Nanobody design against a DUF3846 protein

The target is a DUF3846 domain-containing protein from Actinomycetota.

Target sequence: MKRTLDVMVVPVGREPELKTLESDENGSFLKALQGCVGGLIEPLPWLFGDAPAGYCNEEGALGATFLDANRAVYADKAMEDAGFLSQLDFRTPVREGDLYAIVFGDMVFTGFDPDTGGSRDISPEECERVRERFGGAESIDSGASELLFLARSGRPRR

Starting nanobody, numbered sequentially like the target: QVQLVESGGGLVQTGGSLRLSCAASGRTFSIYAMGWFRQAPGKEREFVSSINLKTGSTFYANSVKGRFTISRDNAKNTVYLQMNSLKAEDTAVYYCAAATQSSGTFIYTELIDYWGQGTQVTVSS

Here is the predicted structure of the unmutated complex.
Amino acid sequence: MKRTLDVMVVPVGREPELKTLESDENGSFLKALQGCVGGLIEPLPWLFGDAPAGYCNEEGALGATFLDANRAVYADKAMEDAGFLSQLDFRTPVREGDLYAIVFGDMVFTGFDPDTGGSRDISPEECERVRERFGGAESIDSGASELLFLARSGRPRR
Amino acid sequence: QVQLVESGGGLVQTGGSLRLSCAASGRTFSIYAMGWFRQAPGKEREFVSSINLKTGSTFYANSVKGRFTISRDNAKNTVYLQMNSLKAEDTAVYYCAAATQSSGTFIYTELIDYWGQGTQVTVSS
């Protein structure tokens, strides 16, 4: 039957915001999540370790302009140690602090049960993680700023 | 517009085997992954196994590794779950699932577009 899900949306150019989604008549949140990001969803497991889980539009970069750039994501130590390659070229190993990816379009974050794979309401602690990471003017402008730097120099700032 | 139909469930004794089938029909070219979930009475539905139809990569829940094998027949848009060494705790309704997101992962149930109606597997001692 129909259910609700509390989520946090990180829209392009704006602060993270709480939203309550409604499921379809079968209890699925897929269409609602697709609505948040504007297309088919792609998970972002390299953010927050799925606490909360995040999704973006899987085709968000396709045909995107700098106006669609949401947030820059910088590599942490765990990514460096695991040998992650920059999403900018899929060749260059990242070091802590290097630009890993630019996310295009809106993101949505939910609580996540790793044992079942199911969504749950985002917790206050998880909301704080999202606000800390993606709130504030510097973060809001980060995707467009890094994309502009790439366009001018042909390489990431770091 | 994809329909999934499971078959092959039934009653089997502990230590026995069953092979489940899931046939996909409709716009099957859009399916990136198929897989199996199960739900025992009073429990939440849980992931069992999946296969990426573009790469052939397979994935298994820890509770079934070494006992269950997922496979496919590309000519028939059908996936199979061979279940060996069955235990009482494998008793559940088994659901076929399909995803059209390009990631093809079933770790996140929100990626799943289509579910079958389920087939009962009962393991008796």
């Amino acid at each position: 039957m129909k259910r609700t899900l509390d989520v946090m949306v990180v829209p392009v150019g704006r602060e993270p915001e709480l939203k309550t989604l409604e499921s379809d008549e079968n209890g699925s949140f897929l269409k609602a999540l697709q609505g948040c990001v504007g297309g088919l969803i792609e998970p972002l497991p390299w953010l927050f370790g799925d606490a909360p889980a995040g999704y973006c539009n899987e085709e968000g970069a396709l045909g995107a302009t700098f106006l669609d750039a949401n947030r820059a994501v910088y590599a942490d130590k765990a990514m460096e140690d695991a040998g992650f390659l920059s999403q900018l070229d899929f060749r260059t190993p990242v070091r802590e602090g290097d630009l890993y990816a630019i996310v295009f379009g809106d993101m949505v974050f939910t609580g996540f049960d790793p044992d079942t794979g199911g969504s749950r309401d985002i917790s206050p602690e998880e909301c704080e993680r999202v606000r800390e990471r993606f709130g504030g003017a510097e973060s809001i402008d980060s995707g467009a700023s890094e994309l502009l730097f790439l366009a001018r120099s042909g390489r990431p700032r770091r | 517009q994809v329909q999934l139909v499971e078959s092959g469930g039934g009653l089997v004794q502990t230590g026995g085997s069953l092979r489940l089938s899931c046939a996909a029909s409709g716009r099957t070219f859009s399916i990136y992954a198929m897989g199996w979930f199960r739900q025992a009475p009073g429990k939440e539905r849980e992931f069992v196994s999946s296969i990426n139809l573009k790469t052939g990569s397979t994935f298994y829940a820890n509770s079934v590794k070494g006992r269950f094998t997922i496979s496919r027949d590309n000519a028939k848009n059908t996936v199979y779950l061979q279940m060996n060494s069955l235990k009482a705790e494998d008793t559940a309704v088994y659901y076929c699932a399909a995803a059209t997101q390009s990631s093809g992962t079933f770790i996140y149930t929100e990626l799943i577009d289509y579910w079958g109606q389920g087939t009962q597997v009962t393991v008796s001692s």

Every structure and binding outcome described here is a computational prediction, not a measurement.

1. What does S103V+I107L do in the binder's CDR3 loop? It is predicted to diminish binding sharply. S103 only grazes target P43 and E58, and I107 only grazes target F112 and G117. The variant has no reliable pose, a loss these faint contacts do not explain.

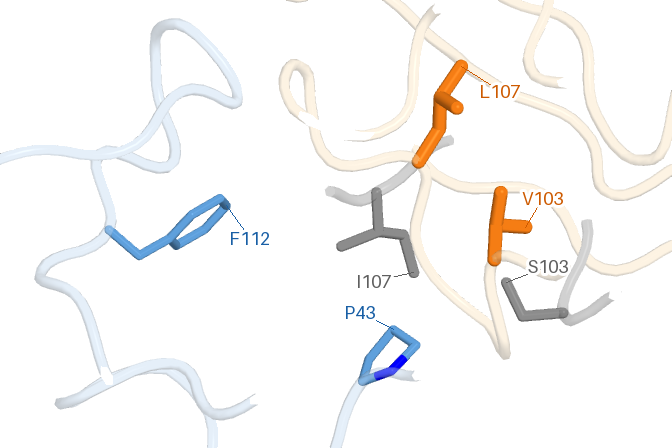
S103V+I107L near target P43 and F112, with old side chains gray, new ones orange and target residues blue. Dashes in these pictures mark polar contacts in a single prediction; the discussion ignores those that don't recur across predictions.

2. How does Q101S+Y108R, also in CDR3, fare? It scores far below the working design, still the starting sequence. Q101 rests on target L40 and hydrogen-bonds to the I41 backbone. Y108 lies against target P43, D50, Y55 and F112 and hydrogen-bonds to D50. Serine's short reach or the missing ring could explain why no dependable pose emerges.

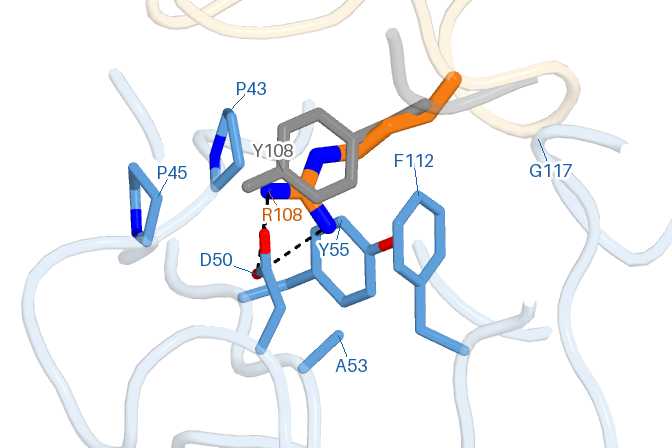
Y108R among target P43, D50, Y55 and F112.

3. What about S102D+Y108M? The predicted effect is strongly negative, and the binder's placement becomes uncertain. S102 hydrogen-bonds to target E58 through both backbone and side chain, so aspartate might be repelled in this pose. Methionine keeps position 108 hydrophobic but lacks tyrosine's flat ring and hydroxyl.

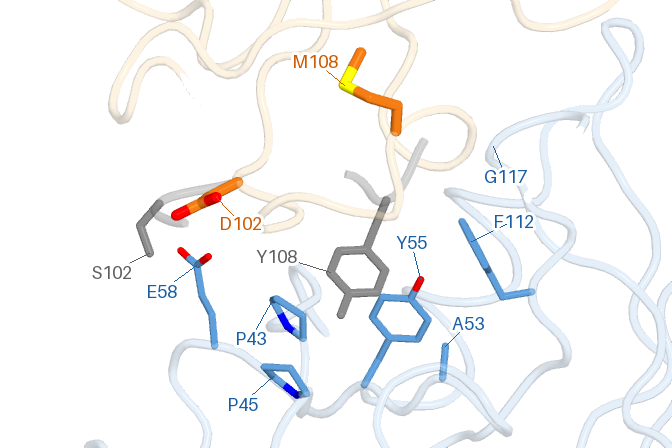
S102D+Y108M with target P43, Y55, E58 and F112.

4. What follows from T109K+I112E in CDR3? A large predicted loss, with no trustworthy pose. T109 pairs backbone to backbone with G117 in a target strand and adds a side-chain hydrogen bond, while I112 brushes target L30. Long, charged side chains may suit neither spot.

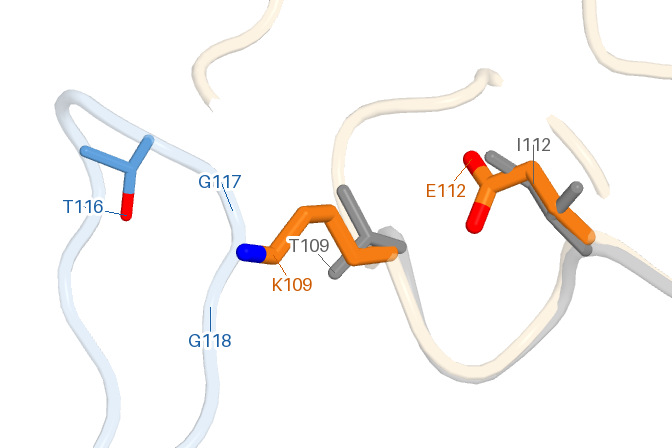
T109K+I112E with target T116, G117 and G118.

5. How does Q101E+I107M+T109S compare? It is predicted to weaken binding greatly and leaves the pose unresolved. Glutamate cannot donate glutamine's hydrogen bond to the target I41 backbone. Serine loses threonine's methyl group beside target G117, and methionine replaces a marginal contact. Their separate effects are unknown.

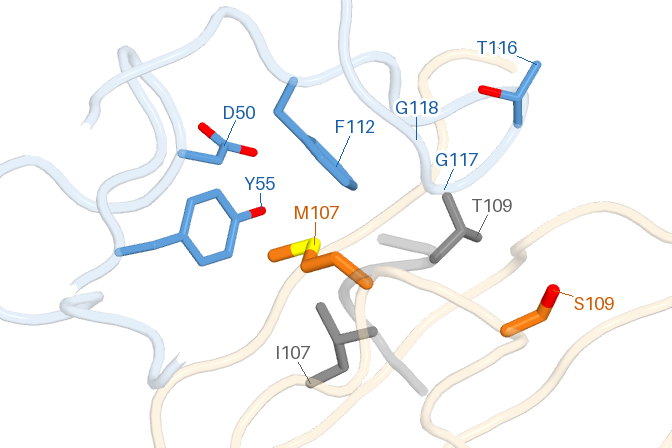
I107M+T109S with target Y55, F112 and G117.

6. What happens with Y108R+T109N+E110Y? The variant scores far below the working design and cannot be placed with certainty. E110 sits against L33 in a target helix and hydrogen-bonds to target S119. Changing it along with the two preceding residues probably disturbs a continuous stretch of interface.

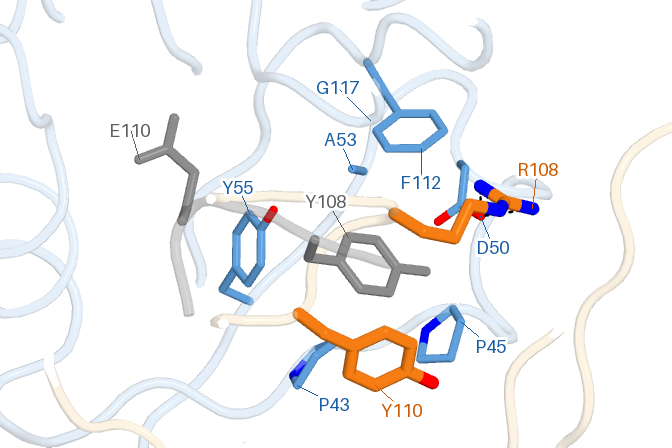
Y108R+E110Y with target P43, D50, Y55 and F112.

7. And S103T+E110M+D113S, all in CDR3? The predicted loss is large, with no credible pose. Threonine adds a methyl group at a peripheral position. Methionine is a poor substitute for E110's hydrogen bond to target S119, and serine shortens binder D113, which leans on target L30.

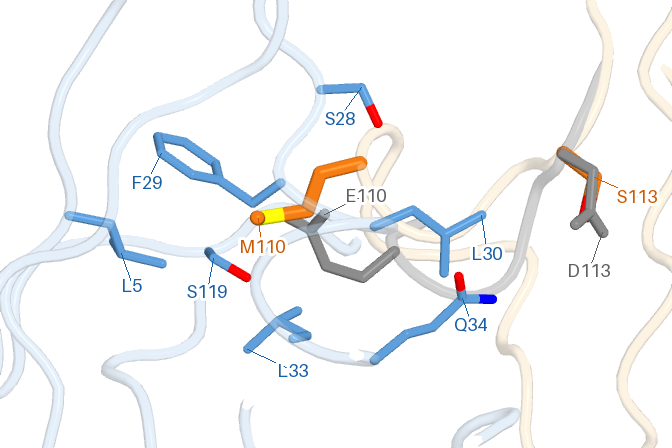
E110M+D113S, overlaid on the earlier pose, with target L30, L33 and S119.

8. What is the effect of Y108N+L111R? It is predicted to diminish binding severely, and no convincing pose remains. Binder L111 covers target I41 and P43, a nonpolar surface where arginine's charge is probably costly. Asparagine also gives up the broad ring at 108.

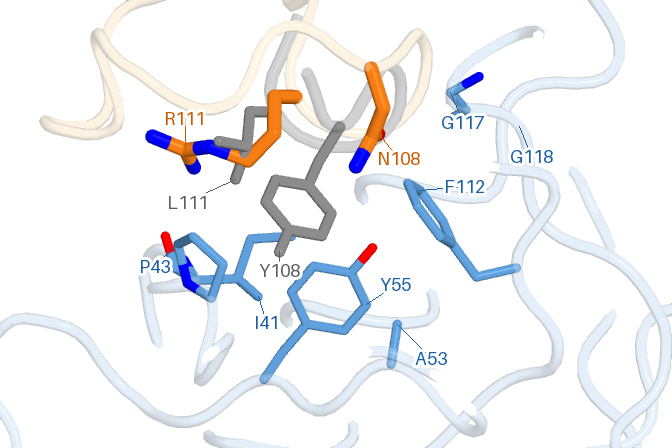
Y108N+L111R, overlaid on the earlier pose, with target I41, P43, Y55 and F112.

9. Where does Y108N+E110G land? Far below the working design in predicted binding, without a settled pose. Glycine removes the side chain that meets target L33 and S119, and may loosen the loop. Asparagine is too small to span the surface that tyrosine covers.

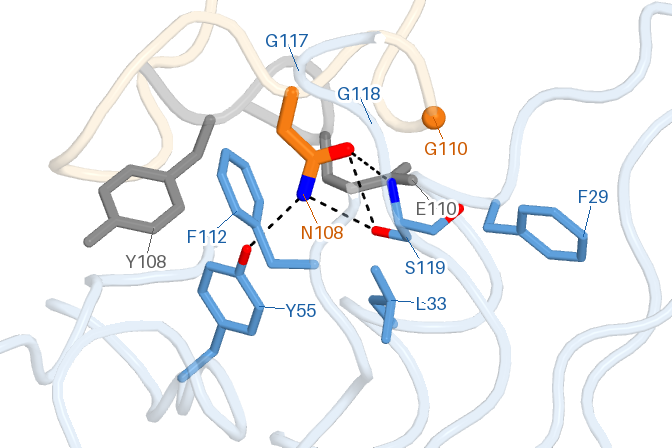
Y108N+E110G with target L33, Y55, F112 and S119.

10. What comes of Q101N+Y108P+E110R? The predicted effect is heavily negative, and the pose is unreliable. Asparagine shortens the reach toward target I41, proline restricts the backbone and removes the aromatic ring, and arginine reverses the charge beside target S119. Any of these could be responsible.

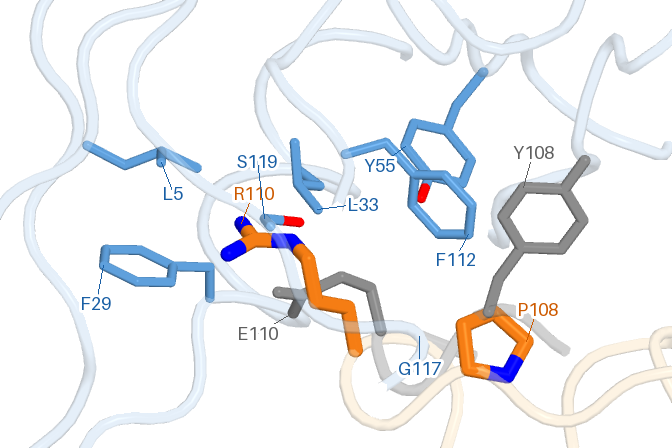
Y108P+E110R, overlaid on the earlier pose, with target L33, Y55, F112 and S119.

11. What does I31L+Q101K do, spanning CDR1 and CDR3? It is predicted to boost binding and becomes the working design. Position 31 has no steady target contact either way. Where glutamine met target L40 and I41, lysine lies along P43 and forms a salt bridge with E58, a plausible source of the gain.

The pose also shifts. Binder framework F47 pairs backbones with target D115, T105 hydrogen-bonds to target D50, and F106 meets target F112. Binder E44 is no longer near the like-charged target D113, while S102 loses its bond to target E58 and Y108 its contact with target P43.

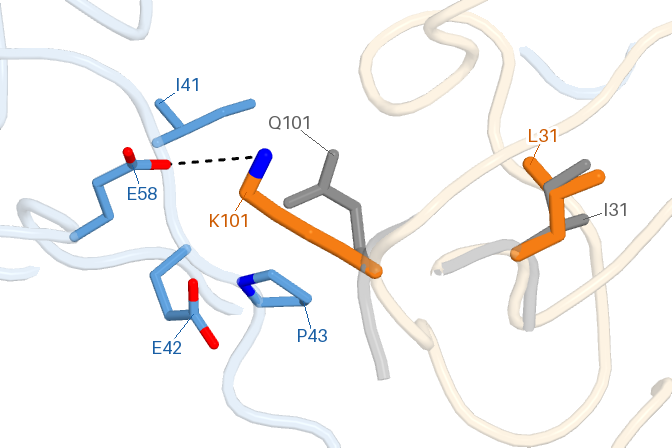
I31L+Q101K with target I41, E42, P43 and E58, the old binder overlaid on the new pose.

12. How does G104R+T105I in CDR3 fare? It scores far below the working design, with no dependable pose. G104 skims target P45, and replacing glycine may crowd or stiffen the loop. Isoleucine cannot make T105's hydrogen bond and offers no polar partner to target D50.

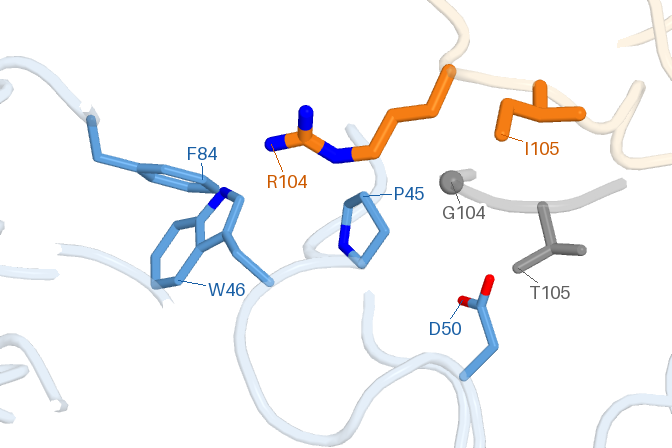
G104R+T105I with target P45, W46, D50 and F84.

13. What about S103T+Y108R? It is predicted to weaken binding greatly. Arginine forms a salt bridge with target D50 and still touches Y55 and F112, but loses tyrosine's contact with A53. Binder T105 loses its bond to D50, and position 103 loses its faint contacts with target P45 and D50. The salt bridge apparently cannot offset these changes.

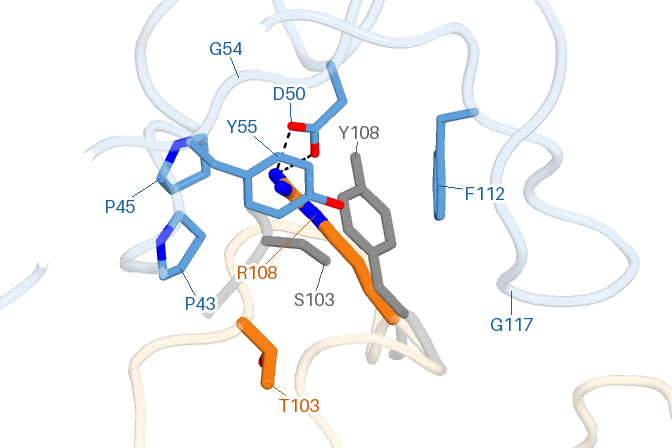
S103T+Y108R with target P45, D50, Y55 and F112.

14. What follows from T105K+F106Q+T109V in CDR3? A predicted gain, and all three substitutions are carried forward. K105 rests against target D50, a reasonable charge match, although neither it nor Y108 now hydrogen-bonds there. Q106 keeps phenylalanine's contacts with target F112 and P114 and adds a hydrogen bond to the P114 backbone. V109 loses threonine's side-chain bond but preserves the backbone pairing with target G117 and also covers G118. No single substitution can be credited.

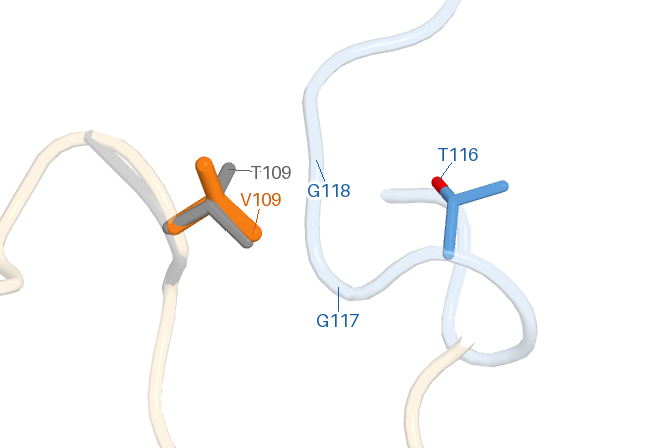
T109V beside target T116, G117 and G118.

15. What happens with K101A+S102R? The predicted effect is strongly negative. Alanine still touches target P43 but loses the salt bridge with E58. Arginine, like serine before it, only skims target P43 and P45. A positive charge one position along does not appear to replace the lysine.

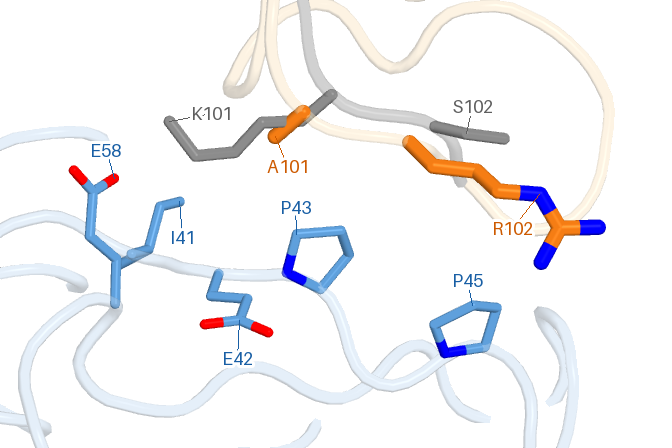
K101A+S102R with target E42, P43, P45 and E58.

16. How does K101I+Y108H compare? It scores below the working design. Isoleucine retains the contact with target P43 but cannot pair with E58. Histidine hydrogen-bonds to target D50 and Y55 and still meets F112, though it no longer reaches A53. The new bonds seem insufficient compensation.

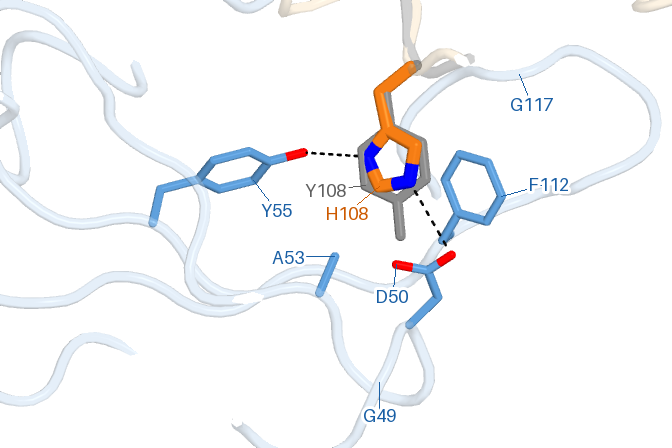
Y108H with target D50, A53, Y55 and F112.

17. What does F29S+S102D, in CDR1 and CDR3, do? It is predicted to strengthen binding and becomes the working design. Binder position 29 has no steady target contact before or after, and position 102 just brushes target P43 and P45 in both forms. The contacts do not explain the gain. Unlike in round 3, Y108 is intact and the serine being replaced no longer bonds to target E58.

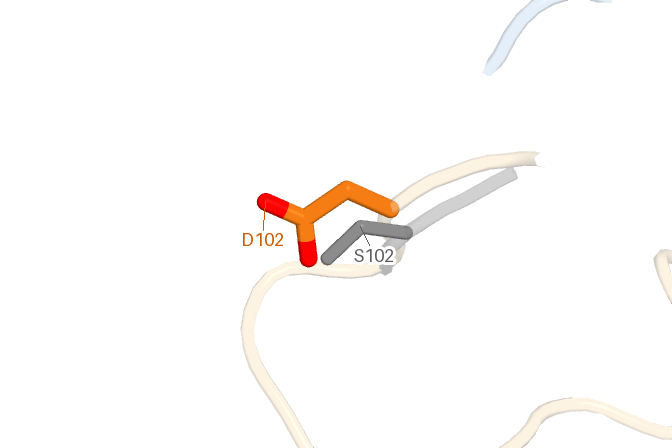
S102D, with no target residue close enough to be drawn.

18. And A33L+S103T, in CDR1 and CDR3? The result is a predicted loss. Binder position 33 stays clear of the target. Threonine settles against target P43, where serine only grazed P45, but K101 loses contact with target E42 and K105 with target D50. A small rearrangement of the loop may be responsible.

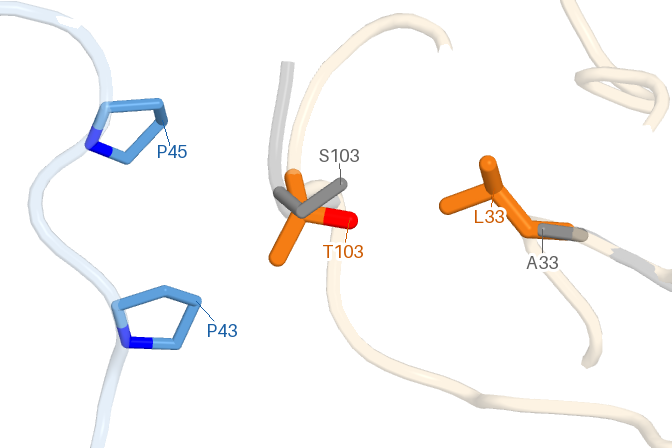
A33L+S103T with target P43 and P45.

The best design comes from round 17. It carries F29S+I31L+Q101K+S102D+T105K+F106Q+T109V, scores far above the start and has a confidently predicted interface.

Final sequence: QVQLVESGGGLVQTGGSLRLSCAASGRTSSLYAMGWFRQAPGKEREFVSSINLKTGSTFYANSVKGRFTISRDNAKNTVYLQMNSLKAEDTAVYYCAAATKDSGKQIYVELIDYWGQGTQVTVSS

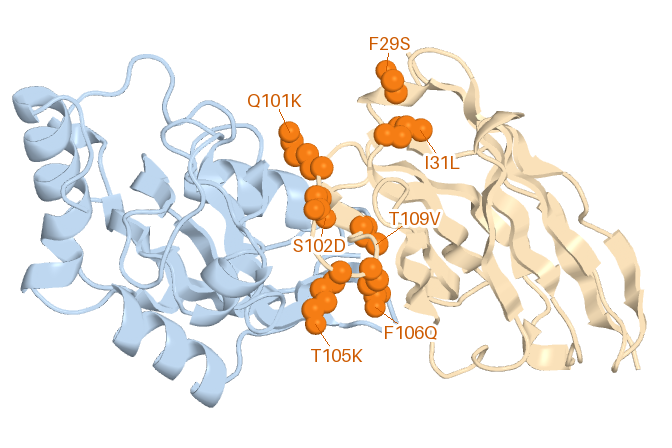
The whole final complex, with the target pale blue, the binder pale orange and side chains that differ from the start as orange spheres.

The predictions favor a binder that meets this target mainly through CDR3. They favor lysine at 101 to bridge to target E58, lysine at 105 beside target D50, and glutamine at 106 to bond to the target P114 backbone. Tyrosine at 108 covers target A53, Y55 and F112. Valine at 109 fits against target G117 and G118 while pairing backbones with G117. Glutamate at 110 meets target L30, L33 and S119, and leucine at 111 covers target I41, P43 and Y55. In the framework, E44 forms a salt bridge with target R3, and F47 pairs backbones with target D115.

The predictions argue against replacing binder Y108 or E110, removing the charge at 101, putting a charge at 111, or enlarging S103 or G104. Every substitution was tested alongside others, so these preferences are inferences from combinations.